# Reading a nanobody interface with a Cdc37 domain protein

The target is the Cdc37 Hsp90 binding domain-containing protein from Rotaria socialis.

Target sequence: MVGMIVLRVVQQNQLNLEKYGKCLDFDKSQQILEENIVLVCQEAYDYLVRWSINIAMDDDFVGMARVSNQALVIEFILKLIKNKKDGTIECTKAFFRRILTDGRYREDFRSEHHMLEQHINKRAQQQNGTVEAEDEKD

Starting nanobody, numbered sequentially rather than by an antibody scheme: QVQLQESGGGLVQPGGSLRLSCAASGSIRRSLFVGWYRQAPGKQREPVAISDSLGDTFYAEPVKGRFTISRDNAQNKVYLQMNSLKPEDTAVYYCWLQDGRTLGQSWGQGTQVTVSS

All structures and outcomes here are computational predictions about the interface, not measurements.

## CDR2 and CDR3 against the target's helices

Problem: Binder F58 in CDR2 rests on target G3, while binder R101 in CDR3 makes a salt bridge to target D58 and a backbone hydrogen bond to W51. Give me a call on F58->W + R101->Y: keep, cut, or indifferent?

Solution: Keep; predicted binding improves greatly, making this the best design so far. The tryptophan covers target V2 and G3. The tyrosine retains the backbone bond, lies against target I55, D58 and D60, and hydrogen-bonds to D60. Broader aromatic packing probably helps, though neither mutation is tested alone.

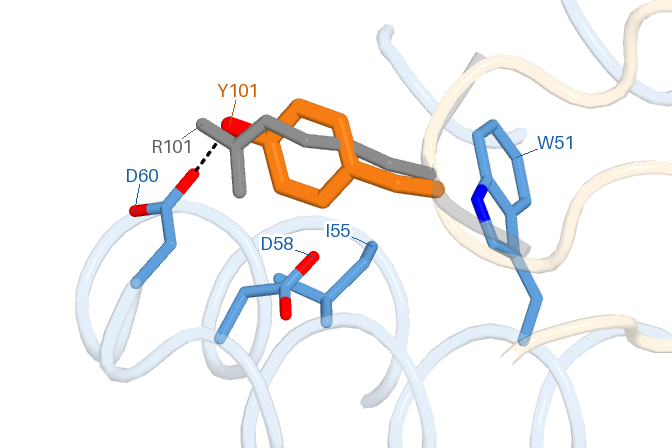
R101->Y beside target W51, I55, D58 and D60, with the old side chain gray, the new one orange and target residues blue. Here and below, any dashes link polar atoms that lie close in one sampled model; the text follows the consensus of the predictions, so the two can differ.

Problem: Binder S53 now only grazes target N54 and Q127, and binder L103 nestles against target E18, Y47 and W51. Would S53->N + L103->V hurt the binder's grip?

Solution: Yes, predicted binding weakens sharply. No reliable bound arrangement emerges, so contacts cannot tell us why.

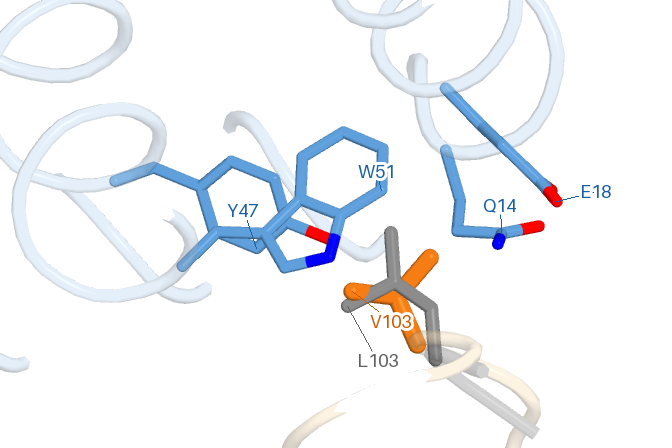
L103->V with target Q14, E18, Y47 and W51.

Problem: Binder R29 brushes target N128, and binder Q98 touches target V10 and hydrogen-bonds to Y47. Binder Y101 and L103 both meet target W51. Is R29->Y + Q98->L + Y101->K + L103->P a gain or a loss?

Solution: Seemingly a large loss, with no dependable placement predicted. Much of CDR3 changes at once, and proline may distort its backbone.

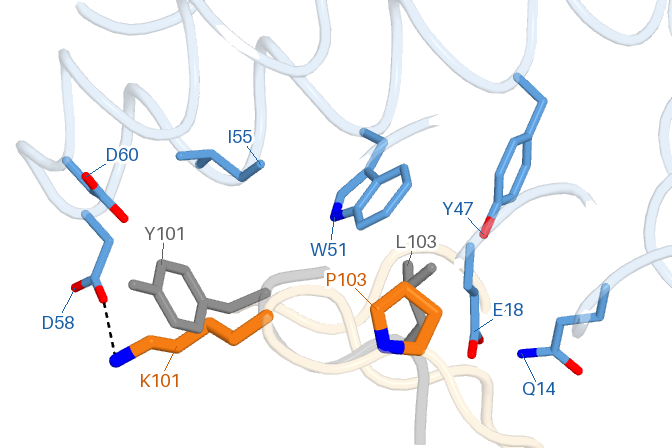
L103->P + Y101->K near target E18, Y47, W51, I55 and D60.

Problem: Binder R30 bonds to the backbone of target M57 and pairs with D58, which binder Y101 also touches. Binder R29 skims target N128, and binder I50 meets target V2 and V6. Keep, cut, or indifferent on R29->E + R30->S + I50->L + Y101->D?

Solution: Cut; modelled binding is far worse and the binder's position uncertain. Removing positive charge while placing aspartate near target D58 and D60 plausibly turns attraction into repulsion.

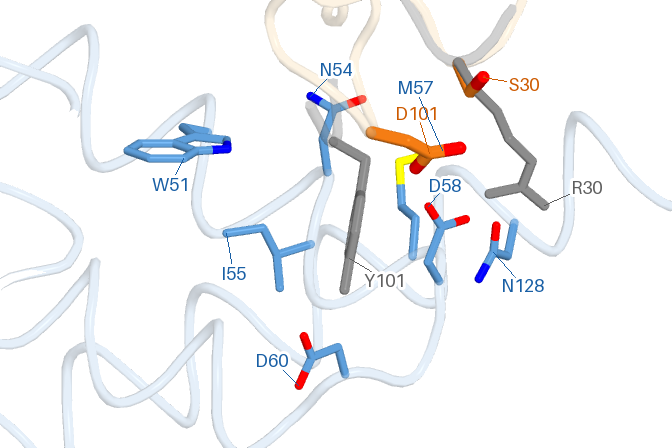
Y101->D + R30->S laid onto the earlier design's pose, near target M57, D58 and D60.

Problem: Binder L54 sits among target R50, I53 and Q127, while binder G100 lightly touches target W51, N54 and I55. Would L54->Y + G100->F loosen the hold?

Solution: Yes, binding is expected to weaken greatly, and no convincing complex forms. The rings may lack room, or CDR3 may need glycine's backbone freedom.

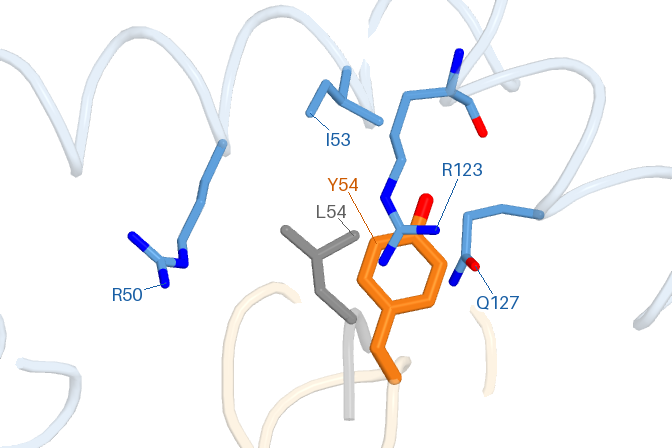
L54->Y overlaid on the earlier design's pose, with target R50, I53, R123 and Q127.

## CDR1 and its neighbouring loops

Problem: Binder R29 has only glancing contact with target N128, whereas binder L103 leans on target E18, Y47 and W51. In your view, is R29->Q + L103->V a gain or a loss?

Solution: A large predicted loss. The glutamine bonds to the backbone of target Q127. The valine keeps target E18 and W51 and adds a backbone bond to Q14, but leaves Y47. Its shorter reach may matter in this setting, though that is uncertain.

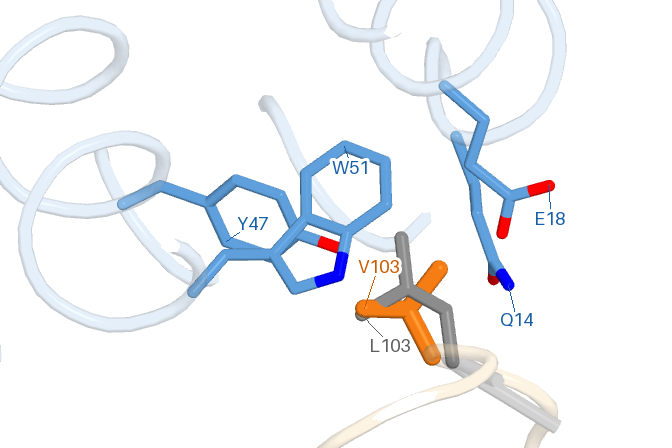
L103->V among target Q14, E18, Y47 and W51.

Problem: In CDR1, R29 grazes target N128 while binder R30 holds target D58 and the M57 backbone. What is your call on R29->Q + R30->K: keep, cut, or indifferent?

Solution: Cut; computed binding worsens. The glutamine reaches target V131 and the Q127 backbone. The lysine preserves the salt bridge and trades the M57 bond for a backbone bond to target N54. Binder F33 loses target V6, but these mixed changes offer no clear cause.

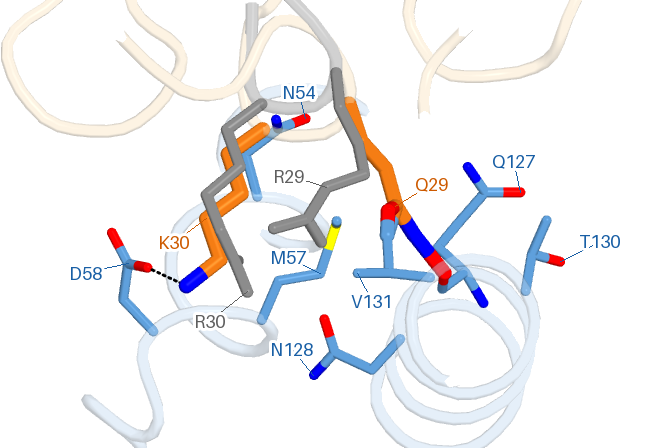
R30->K + R29->Q with target N54, M57, D58, Q127 and V131.

Problem: Binder L32 lies against target Y47 and R50, binder Q98 bonds to target Y47, and binder Y101 covers target I55, D58 and D60. Binder G104 has no regular partner. Would L32->F + Q98->L + Y101->K + G104->K hurt the grip?

Solution: Yes, predicted binding falls steeply, with no settled pose. Lysine might seem suited to the acidic patch, but probably cannot reproduce a ring's packing. The other mutations may share the blame.

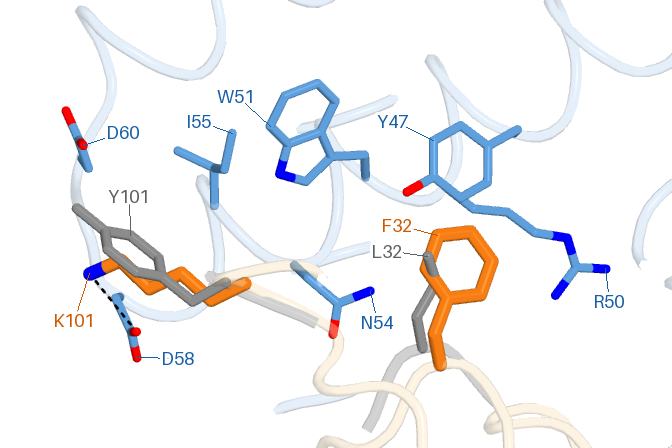
Y101->K + L32->F beside target Y47, R50, W51, D58 and D60.

Problem: Binder R30 engages target M57 and D58, and binder L103 contacts target E18, Y47 and W51. Would you kindly judge R30->K + L103->V: gain or loss?

Solution: Seemingly a heavy loss in modelled binding. The lysine keeps the salt bridge but merely rests against target M57. The valine again gains a backbone bond to target Q14 and loses Y47. Either change could contribute.

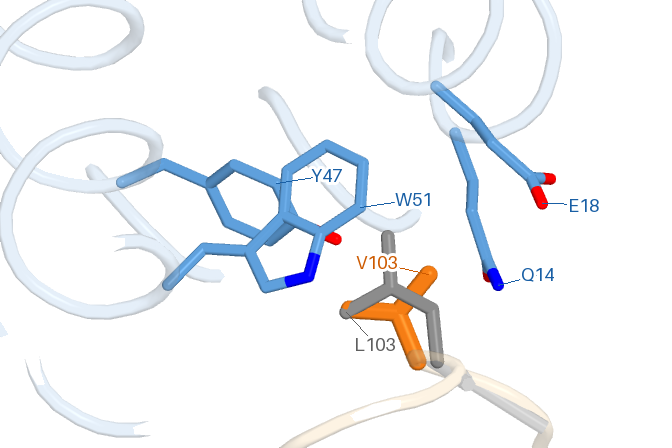
L103->V facing target Q14, E18, Y47 and W51.

Problem: Binder R30 still bonds to target M57 and D58, while binder S53 scarcely reaches target N54 and Q127. Give me a call on R30->K + S53->N: keep, cut, or indifferent?

Solution: Keep; predicted binding improves, and this becomes the best design so far. The lysine pairs with target D58 and makes a backbone bond to N54. The asparagine sits against target N54 and hydrogen-bonds to both it and the R50 backbone. Its longer amide plausibly reaches partners that serine misses, though its effect is not isolated and it did not rescue L103->V earlier.

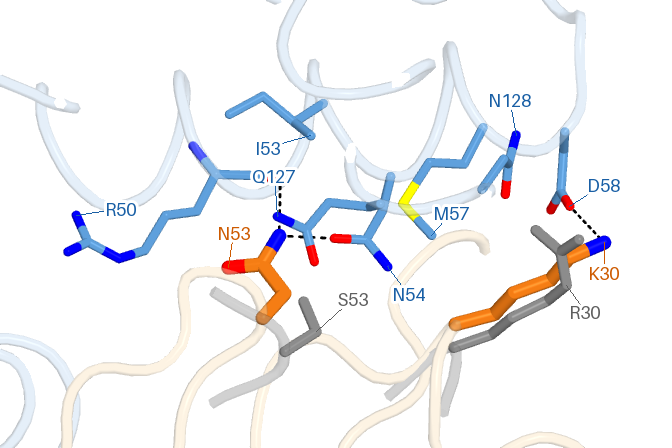
R30->K + S53->N near target R50, N54, M57 and D58.

Problem: Binder R29 now hydrogen-bonds to target N128, and binder L103 remains on target E18, Y47 and W51. Would R29->Q + L103->V hurt in this background?

Solution: Yes, computed binding is much weaker. The glutamine only brushes target M57, and binder F33 loses target I5 and V10. The valine keeps all of leucine's partners and bonds through its backbone to target Q14, so losing Y47 cannot be a general explanation for the valine variants.

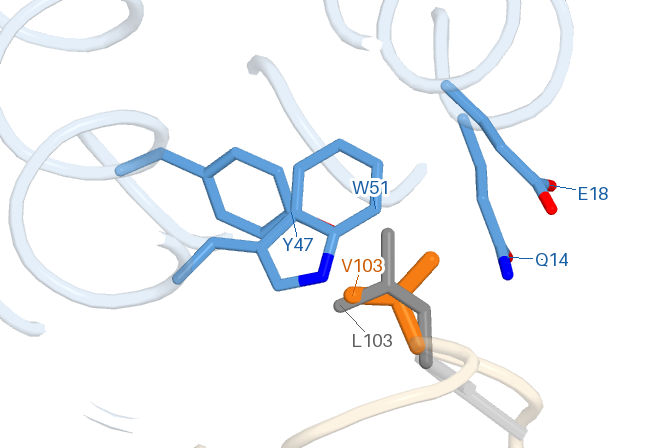
L103->V alongside target Q14, E18, Y47 and W51.

## The target's N-terminal helix and the surface around W51

Problem: Binder W58 covers target V2 and G3, and binder Q98 touches target V10 and bonds to Y47. Is W58->F + Q98->L a gain or a loss, do you think?

Solution: A large loss is predicted. The phenylalanine lies on target G3 and M4, the leucine only skims Q14 and Y47, and binder F33 exchanges target V2, I5 and V10 for L7. The missing hydrogen bond and shifted helix packing are both plausible causes.

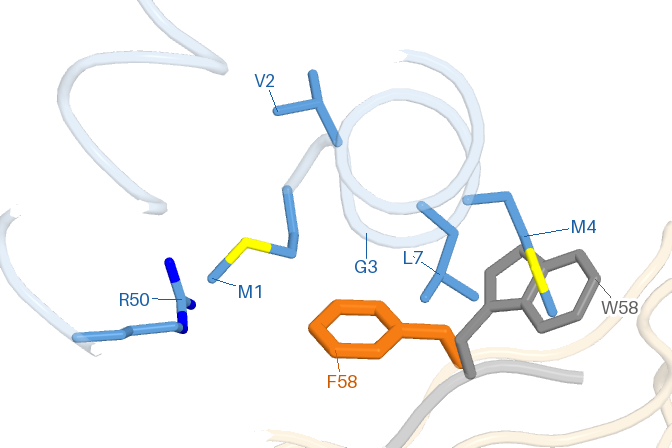
W58->F with target V2, G3, M4 and L7.

Problem: Binder K30 bonds to target N54 and D58, and binder N53 to target R50 and N54. Binder L103 meets target E18, Y47 and W51, while its neighbour G104 has no lasting contact. Keep, cut, or indifferent on K30->R + N53->S + L103->P + G104->E?

Solution: Cut; expected binding drops sharply, leaving no trustworthy pose. The variant undoes a helpful pair of mutations, and proline may again strain CDR3.

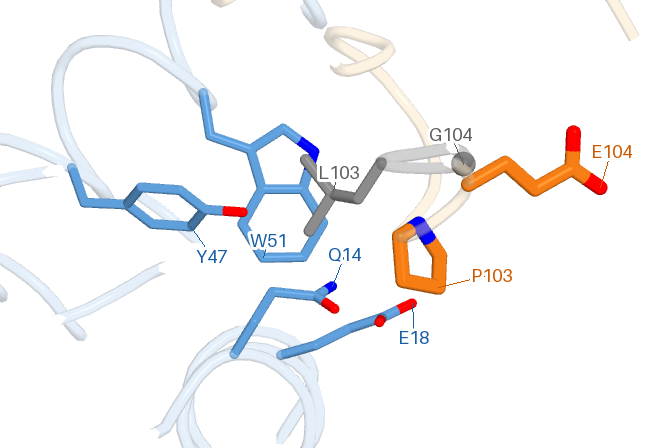
L103->P + G104->E placed on the earlier design's pose, with target Q14, E18, Y47 and W51.

Problem: Binder K30 engages target N54 and D58, and binder I50 rests against target V2 and V6. Would K30->R + I50->R weaken the grip?

Solution: Yes, greatly, by prediction. Binder R30 keeps only the salt bridge, the arginine at binder position 50 turns to target L7 and Q11, and binder F33 loses target V2, V6 and V10. A long, charged side chain probably disrupts this hydrophobic cluster.

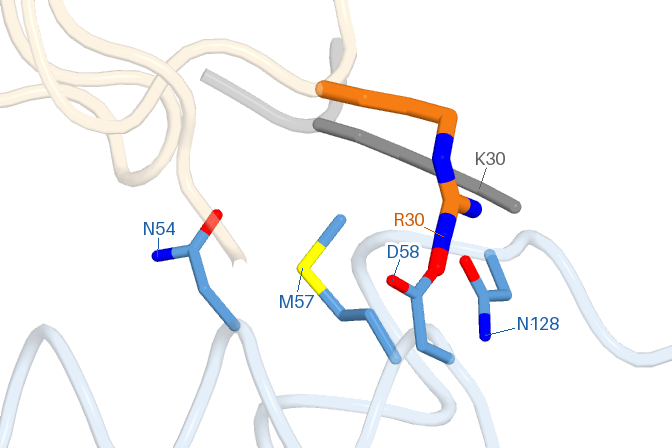
K30->R beside target N54, M57, D58 and N128.

Problem: Binder R29 bonds to target N128, and the binder's S31 backbone to target N54. Binder L103 lies on target E18, Y47 and W51, while binder G104 lacks a stable partner. Would you call R29->Q + S31->N + L103->V + G104->E a gain or a loss?

Solution: Seemingly a gain in predicted binding, so all four mutations enter the best design so far. Binder Q29 and E104 make no persistent contact, N31 grazes target N54, and the valine touches target E18 and W51. Binder L32 gains target W51, and binder W58 gains target L7. Since R29->Q + L103->V alone fared far worse on the same background, S31->N, G104->E or both make the difference. Their contacts do not explain it; an effect on loop shape is possible.

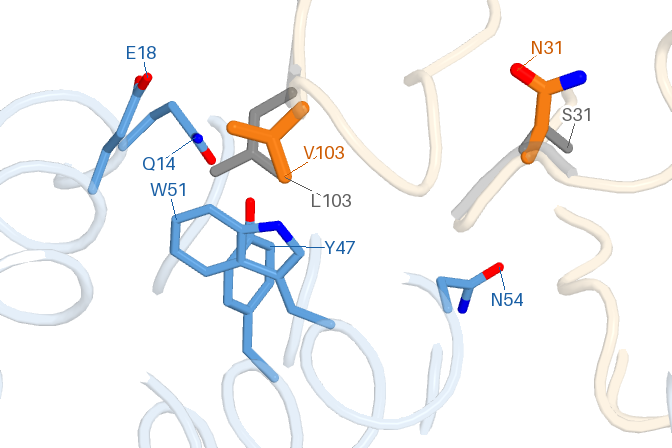
L103->V + S31->N near target E18, Y47, W51 and N54.

## Polar contacts around target R50 and Y47

Problem: Binder D56 forms a salt bridge with target R50, and binder Y101 engages target W51, I55, D58 and D60. Your call on D56->Y + Y101->N: keep, cut, or indifferent?

Solution: Cut; modelled binding is far worse, and the binder cannot be placed reliably. Giving up both a charge pair and a broad ring contact is the likely cost.

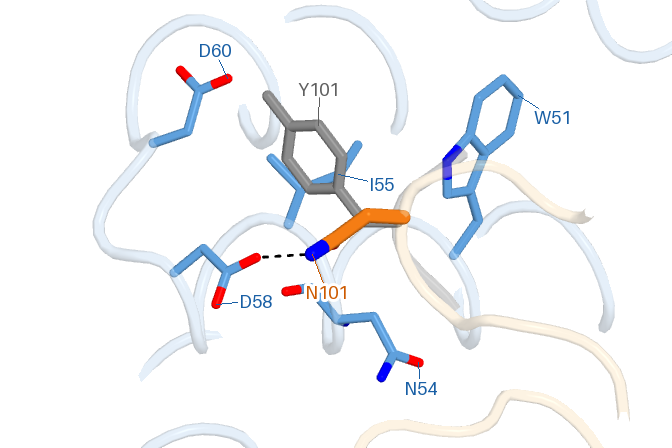
Y101->N with target W51, I55, D58 and D60.

Problem: Binder D52 touches target V2 and pairs with R50, while binder Q105 just reaches target V10 and Q14. Would D52->F + Q105->Y hurt the hold?

Solution: Yes, predicted binding weakens severely, with no well-defined complex. Phenylalanine cannot replace the salt bridge, and either ring may crowd the target's first helix.

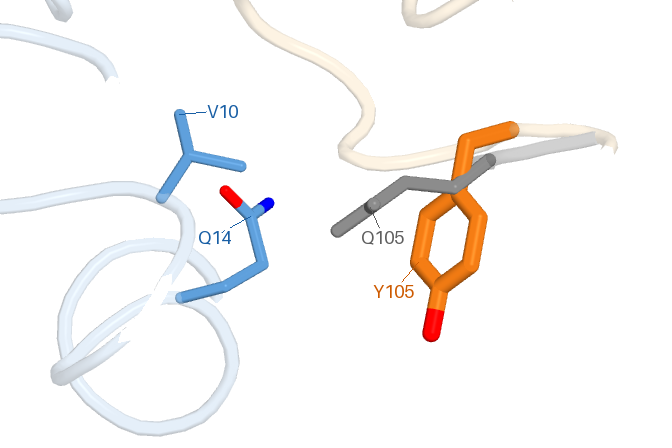
Q105->Y superimposed on the earlier design's pose, beside target V10 and Q14.

Problem: Binder Q98 now hydrogen-bonds to target Q14 and Y47, and binder G100 skims target W51, N54 and I55. Is Q98->M + G100->Y a gain or a loss?

Solution: Seemingly a large loss in computed binding, with the pose unresolved. Methionine lacks glutamine's bonding amide, and a ring at position 100 may again fit poorly.

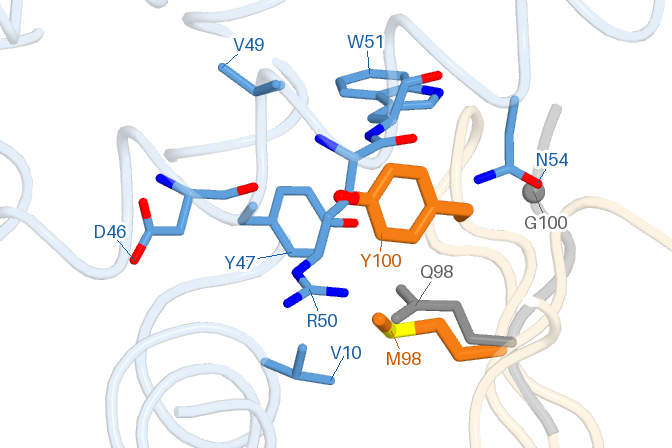
G100->Y + Q98->M laid onto the earlier design's pose, near target V10, Y47, R50, W51 and N54.

## What this target wants from a binder

The best design overall carries R29->Q + R30->K + S31->N + S53->N + F58->W + R101->Y + L103->V + G104->E. It has a confidently modelled interface and is predicted to bind far better than the start.

Final sequence: QVQLQESGGGLVQPGGSLRLSCAASGSIQKNLFVGWYRQAPGKQREPVAISDNLGDTWYAEPVKGRFTISRDNAQNKVYLQMNSLKPEDTAVYYCWLQDGYTVEQSWGQGTQVTVSS

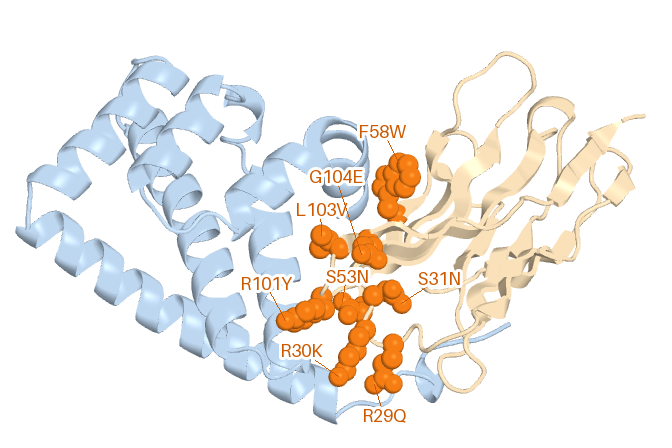
The whole final complex, with the target pale blue, the binder pale orange and side chains that differ from the start as orange spheres.

The predictions favor hydrophobic cover for the target's N-terminal helix, from V2 to L7, supplied by binder F33, P47, I50, W58 and W96. They also favor tyrosine at binder position 101, which combines packing around target I55 with a hydrogen bond to D60. Binder L32 and L54 add nonpolar contact around target Y47, R50 and I53.

The favored polar contacts are specific. Binder D52 and D56 pair with target R50, and a positive side chain at binder position 30 pairs with target D58. An amide at binder position 53 bonds to target N54, and another at 98 to target Q14 and Y47. Binder position 103 suits an aliphatic residue, with valine favored only in the variant that also carries N31 and E104.

The predictions disfavor binder variants with arginine at 50, rings at 100 or proline at 103, and those that give up D52, D56, Q98 or Y101. Every variant combines mutations, so these preferences are inferences, and a mutation that fares badly in one combination can still belong in another.